Client: The target is the N-acetyltransferase domain of ECO1 from Kluyveromyces lactis: VMISPKKANEVKAALDLMSIVNEELNAPHDENAFWSEVDKSGKSQGKAFIYVKKNRAVGVITIEYIENTNRGKWMVLDTKAIVPNVVPDVKLGISRIWVCRNQRQHGIATRLLEVARKKSIYGCIVNKWELAWSQPSQSGSILAKSYNAAKHRSGKLLIPCYI

The starting minibinder is: SMSVRELIDEAFRILQRKGVDDEEARERIKELLEEAAEALKEQMKENPKIAKEGKPAVELMYDLAGDLKNMKDGDAISFMFEIYDAVAKVQ

The two are predicted to dock like this:
Amino acid sequence: VMISPKKANEVKAALDLMSIVNEELNAPHDENAFWSEVDKSGKSQGKAFIYVKKNRAVGVITIEYIENTNRGKWMVLDTKAIVPNVVPDVKLGISRIWVCRNQRQHGIATRLLEVARKKSIYGCIVNKWELAWSQPSQSGSILAKSYNAAKHRSGKLLIPCYI
Amino acid sequence: SMSVRELIDEAFRILQRKGVDDEEARERIKELLEEAAEALKEQMKENPKIAKEGKPAVELMYDLAGDLKNMKDGDAISFMFEIYDAVAKVQ
């Protein structure tokens, strides 16, 4: 079942999970405020979605809202080179996506991506090409390749990204 | 009026936002690509120097416009990158 943490205890548990996730991904541990904290009006700058099986968190995605379209780019997956002449129309940025080792290859990562597109913005289903990657890891690159990459005629793979 | 580059940029933005399954979006993308092709053809008549390089770009624009209803999003996006490459050779 998918959950999005809102209550203080849920957010704390999600932050504990993200500590484990960031260690495994060799990623910065302090990039959670955009989804875990709210502003004066009670709004956050993103969301987390957690896939729970048998009372265990087995996957997580953290999503940043992209309000400034100038942050969107197309990127060559293999080289990380930015395509200079084409700008994607992005709405959501993937900050982290993770599935525990023993649950991989069961479609959980795809389910996380789908719930992120469909449930991040009230009343709006975000198109898969409006969902952007933040310099994916090797495993994230494999997922991006299958989910929303475009194949250039040269054989290079291009993905939407954000900075 | 929109330049060739501005027309294909708008077509690409709609494609990314709506995909190929939205009929209104498909019709608008088709119109933009056809308009871009016609604008480029007029430039080619005015400047024969670019006619050789412009012809492949025009053909790709019409090809995508005519085939869009039979494509998946990813194939259409990939095709747009071919169009961008061809247009870049003209300018």

Consultant: All structures and binding effects here are computed predictions, not laboratory measurements.

Client: The first trial puts F12V+F81W into the binder. What happens?

Consultant: It is predicted to bind far more weakly. In the starting design, both phenylalanines lie against target Trp74 and Val86, and Phe81 also reaches Leu158. The variant has no reliable placement. Valine may leave a gap and tryptophan may crowd the patch, but their effects can't be separated.

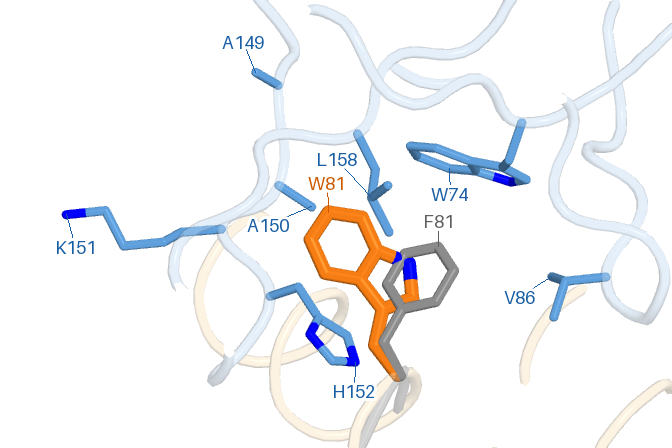
F81W, laid onto the earlier pose near target Trp74, Val86 and Leu158, with the old side chain gray, the new one orange and target residues blue. Each close-up shows one of several predicted models, with close polar atoms joined by dashes; the text follows the consensus of the predictions, so the two can differ.

Client: What about D85L?

Consultant: Computed binding drops sharply. Binder Asp85 hydrogen-bonds to target His152, which leucine's side chain cannot do, and the binder no longer docks convincingly. Leaving that histidine without a polar partner may be the cost.

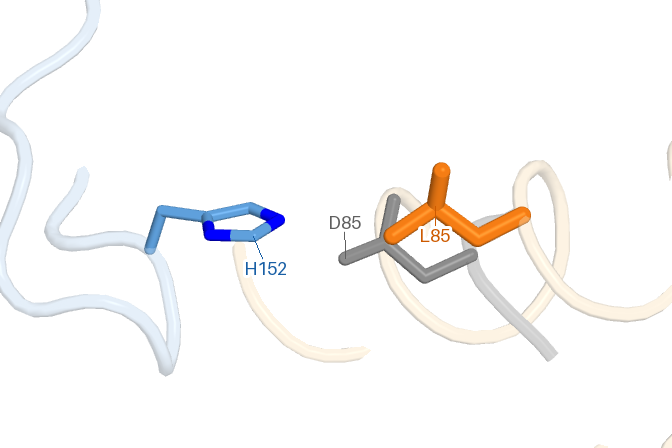
D85L beside target His152.

Client: And E82D+D85E?

Consultant: Predicted binding is improved, so this becomes the template, the design that further swaps build on. On helix 4, Asp82 keeps Glu82's salt bridge to target Arg153, gives up its other contacts there, and takes over the hydrogen bond to His152. Binder Glu85 has no lasting contact.

Helix 1 adjusts too: Asp9 and Phe12 now touch target Val87, Phe12 leaves Val86, and Gln16 bonds to Val87's backbone. The shorter acid may seat the binder better, though neither swap is tested alone.

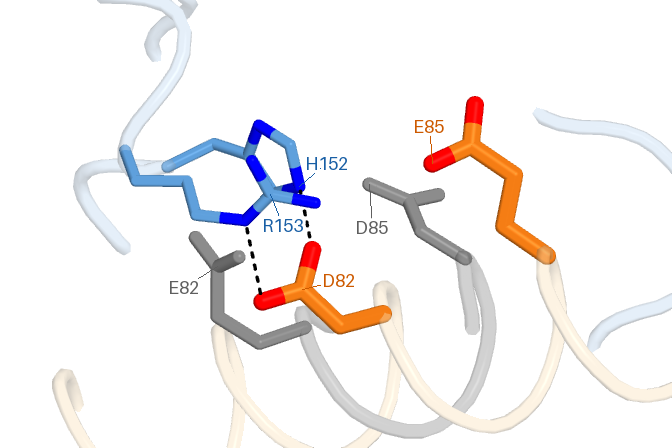
E82D+D85E with target His152 and Arg153.

Client: How does D9E fare on that template?

Consultant: Predicted binding is greatly reduced. Binder Asp9 rests against target Val87, whereas the longer glutamate finds no stable partner. Binder Phe12 slips back to Val86, and Gln16 trades target Trp74 for the backbone of Trp129. The charge is the same, so length seems to matter.

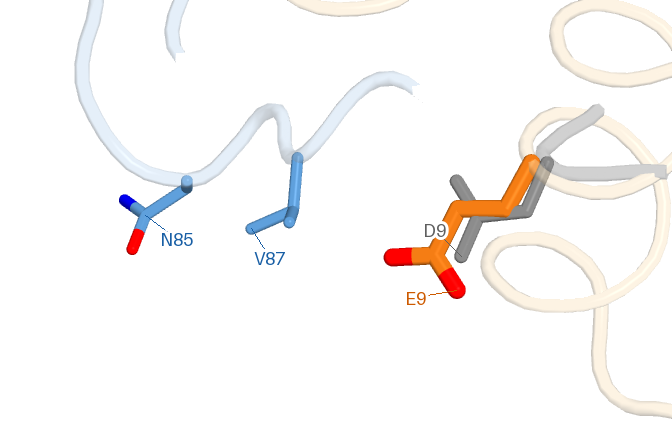
D9E near target Asn85 and Val87.

Client: What does K18E do?

Consultant: Computed binding goes down. Either side chain only grazes target Asn127, but neighboring binder Arg17 stops resting against target Asp89. Reversing the charge may disturb that arginine or the acidic surface nearby, though the contacts don't settle it.

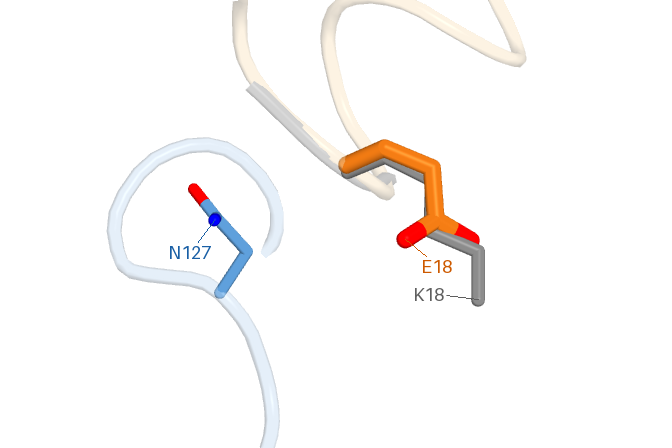
K18E near target Asn127.

Client: And D9W?

Consultant: The variant is predicted to bind much more weakly. A large indole replaces the small acid beside target Val87, and no dependable pose emerges. There is probably too little room against that loop.

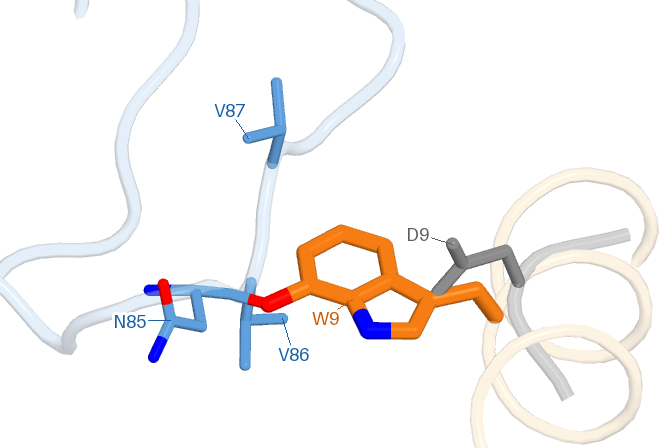
D9W by target Asn85, Val86 and Val87.

Client: What comes of R5M+E85T?

Consultant: Computed binding falls a long way. Binder Arg5 lies against target Asn85 and hydrogen-bonds to its backbone; methionine does neither. Binder position 85 has no steady partner before or after. Helix 1 also loses its Asp9 and Phe12 contacts with target Val87. The missing arginine is the likelier cause, but the pair can't prove it.

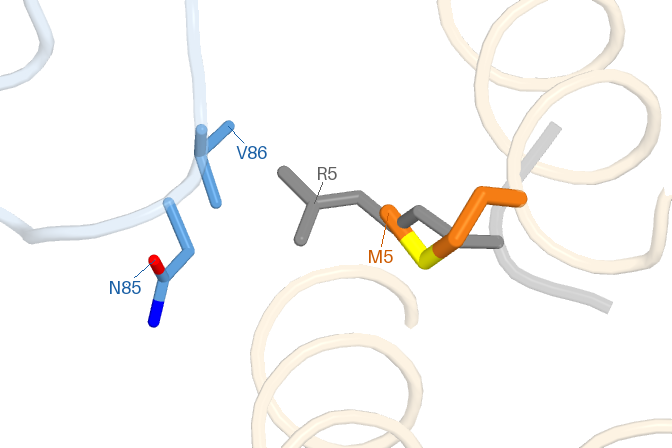
R5M near target Asn85 and Val86.

Client: How about R13N+Q16A?

Consultant: Predicted binding is heavily reduced, and the placement becomes uncertain. Binder Arg13 touches target Val87. Gln16 nestles among target Trp74, Pro88 and Asp89, hydrogen-bonding to Trp74 and the backbones of Val87 and Asp89. Its amide can both donate and accept hydrogen bonds, so alanine plausibly dismantles that network, though shortening Arg13 may contribute.

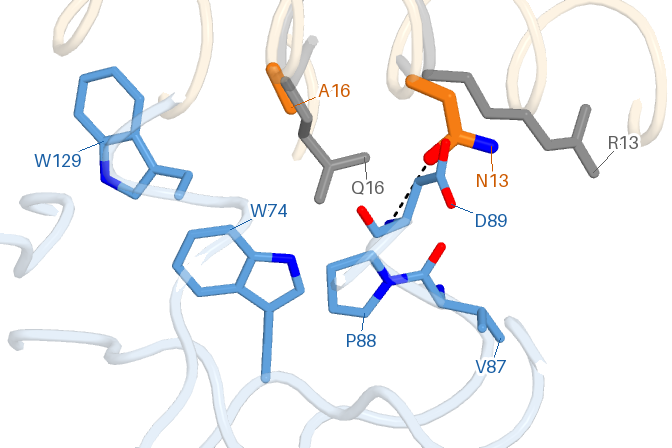
R13N+Q16A among target Trp74, Val87, Pro88 and Asp89.

Client: What follows from S78D?

Consultant: Computed binding goes down steeply. Binder Ser78 sits against target His152, and with aspartate the complex has no trustworthy arrangement. Despite the basic target residues nearby, this spot may be too tight for a larger, charged group.

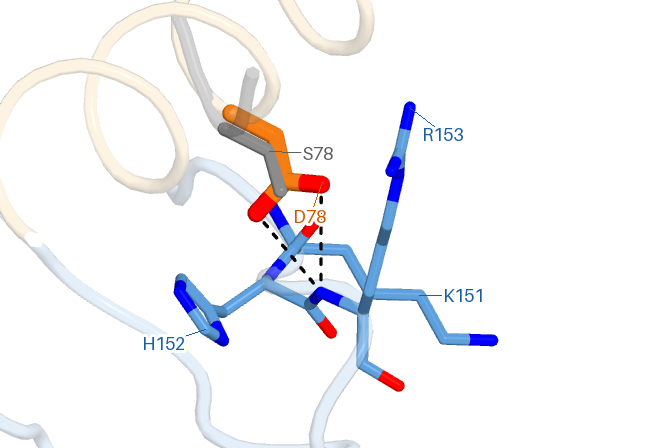
S78D beside target Lys151, His152 and Arg153.

Client: And Y84A?

Consultant: It is predicted to bind far more weakly. Binder Tyr84 covers target Asn85 and Val86, which alanine hardly reaches. Binder Ala88 picks up Asn85, but Phe12 and Gln16 lose their hold on target Val87. The ring seems to brace the loop that helix 1 also grips.

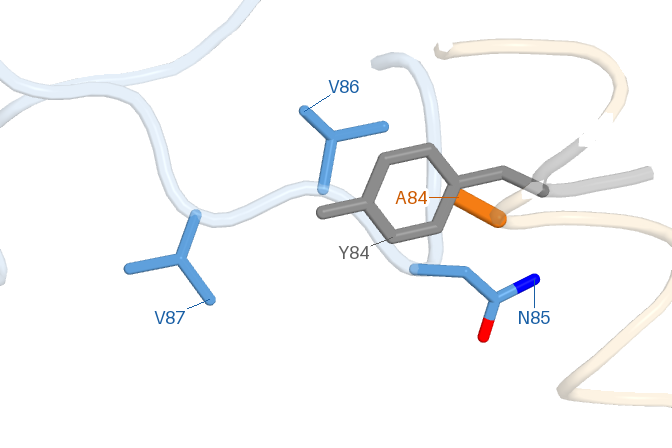
Y84A by target Asn85, Val86 and Val87.

Client: What about R5P+Y84H?

Consultant: Predicted binding is much reduced. Proline loses Arg5's contacts with target Asn85, and His84 keeps only target Val86. Binder Glu85 gains a hydrogen bond to target His152, while Asp9 and Phe12 leave Val87. Both swaps let go of Asn85, and proline may also distort the helix, so either could be responsible.

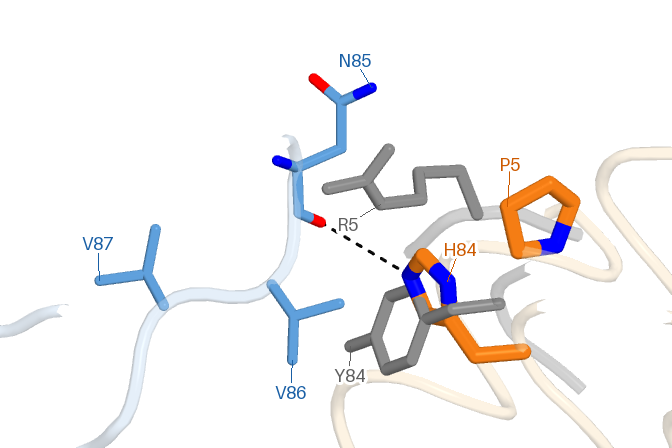
R5P+Y84H near target Asn85, Val86 and Val87.

Client: How does D9S turn out?

Consultant: Computed binding takes a large fall. Serine doesn't keep Asp9's contact with target Val87, and binder Phe12 and Gln16 lose that residue too. Since smaller, longer and bulkier replacements all fare badly, aspartate's particular size and charge may hold helix 1 in position.

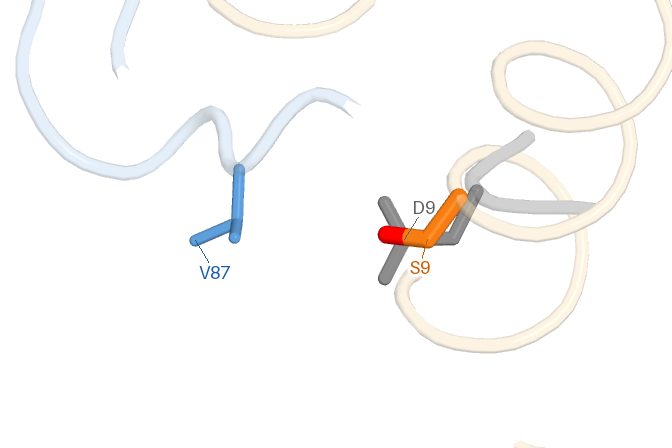
D9S near target Val87.

Client: And Y84F+E85F?

Consultant: This pair is predicted to bind much more weakly. Binder Phe84 keeps target Val86 but loses Asn85. Binder Phe85 gains a hydrophobic contact with target Val83, yet Asp9, Phe12 and Gln16 all lose contacts with Val87. The missing hydroxyl or the added ring could be shifting the binder.

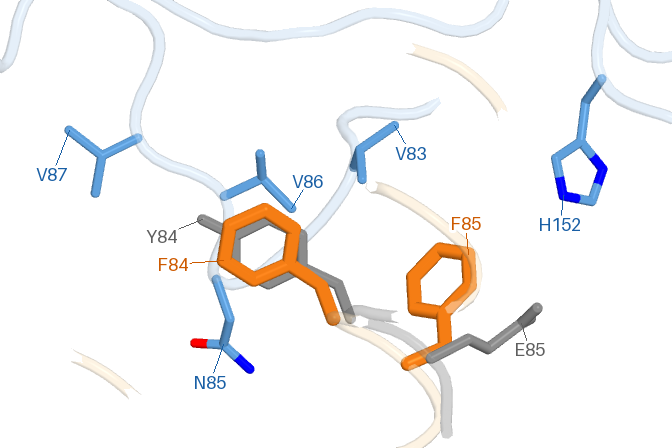
Y84F+E85F with target Val83, Asn85, Val86, Val87 and His152.

Client: What does R5L give?

Consultant: Predicted binding is strongly reduced. Leucine cannot replace Arg5's hydrogen bond to the backbone of target Asn85, and binder Asp9, Phe12 and Gln16 again come away from Val87. This swap stands alone, supporting the idea that arginine's long, polar side chain tethers the start of helix 1.

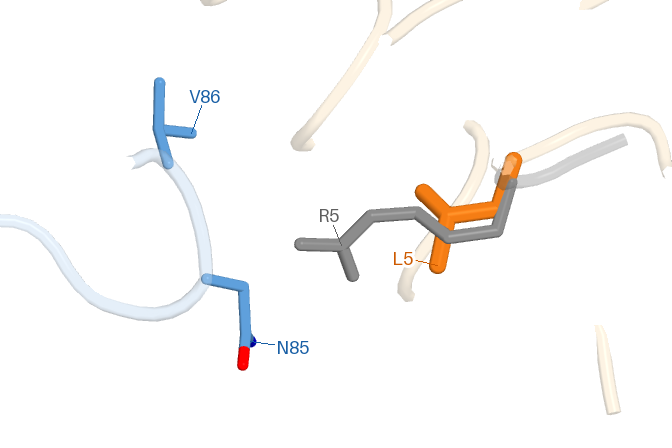
R5L near target Asn85 and Val86.

Client: How about I77A?

Consultant: Computed binding plunges. Binder Ile77 fits against target Trp74, Trp129 and Ala150, while the alanine variant has no credible docking position. A lone methyl group probably leaves this hydrophobic patch underfilled.

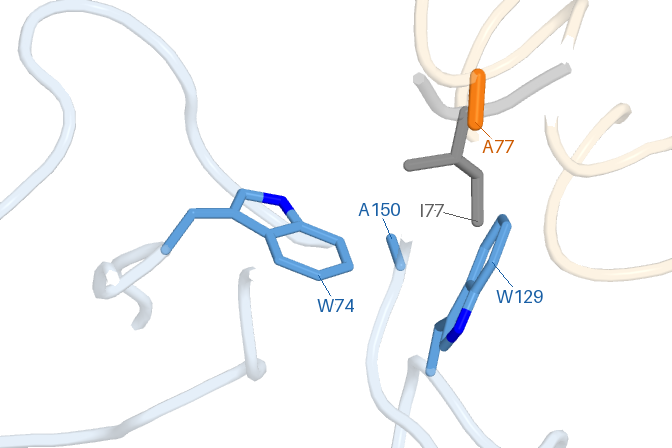
I77A facing target Trp74, Trp129 and Ala150.

Client: And F12R?

Consultant: The binder is predicted to bind far more weakly, with no well-defined pose. Its Phe12 lies against target Trp74 and Val87. Arginine removes the aromatic ring and likely forces a charge into nonpolar surroundings.

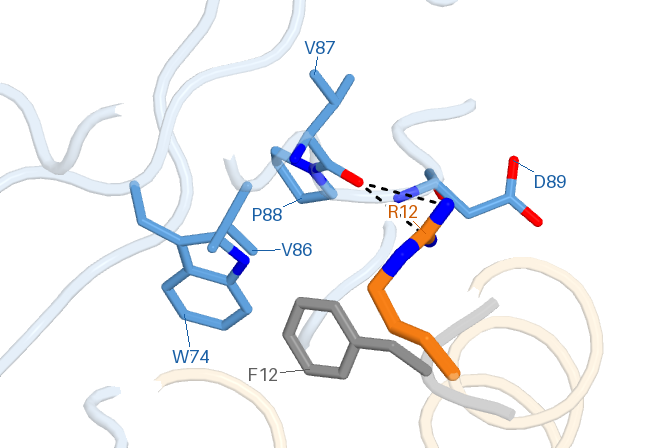
F12R near target Trp74, Val86 and Val87.

Client: What happens with D9V+Q16M?

Consultant: Predicted binding is greatly reduced, and the binder's position is left in doubt. Valine replaces the aspartate beside target Val87, and methionine lacks the amide that bonds Gln16 to target Trp74 and the loop backbone. Extra hydrophobicity apparently doesn't compensate, though the two swaps' shares are unknown.

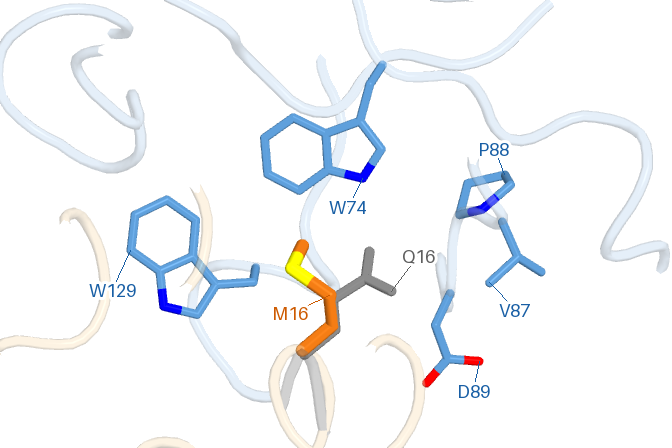
Q16M, laid onto the earlier pose among target Trp74, Val87, Pro88, Asp89 and Trp129.

Client: And L7Y?

Consultant: Computed binding goes up, and this becomes the template. Neither leucine nor tyrosine at this helix 1 position makes steady contact with the target. Binder Arg17 gives up target Asp89, salt bridge included, and gains a hydrogen bond from its own backbone to Asn127. The effect may work through the binder's internal packing, but the contacts don't explain it.

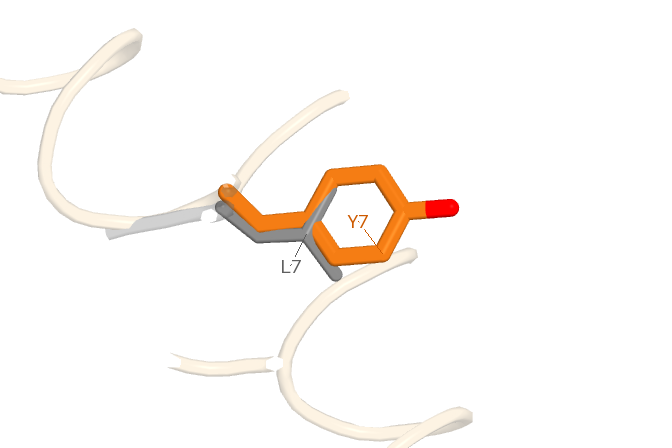
L7Y, with no target residue close enough to be drawn.

Client: Which design is best overall?

Consultant: The one carrying L7Y+E82D+D85E, which has a confidently modelled interface and is predicted to bind far more tightly than the start: SMSVREYIDEAFRILQRKGVDDEEARERIKELLEEAAEALKEQMKENPKIAKEGKPAVELMYDLAGDLKNMKDGDAISFMFDIYEAVAKVQ

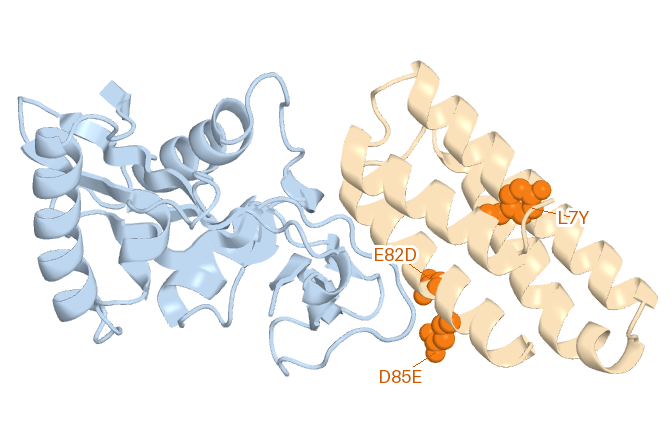
The whole final complex, with the target pale blue, the binder pale orange and the side chains that differ from the start as orange spheres.

Client: So what does this target want from a binder?

Consultant: The predictions favor a hydrophobic center, with binder Phe12, Ile77 and Phe81 gathered around target Trp74. Along the target loop from Asn85 to Asp89, they favor a long hydrogen-bond donor at Arg5, a short acid at Asp9, an amide at Gln16 and an aromatic ring at Tyr84, although the evidence for Phe81 and Gln16 comes only from paired swaps. Facing target His152 and Arg153, they favor a small Ser78 and an acidic Asp82, the latter tested together with Glu85. Away from the interface, they prefer tyrosine to leucine at binder position 7.

They argue against shrinking or charging the hydrophobic center, resizing Asp9, placing an acid at binder position 18 or 78, and trading polar contacts for greasy side chains. Loss of the helix 1 contacts with target Val87 is a recurring sign of weaker predicted binding.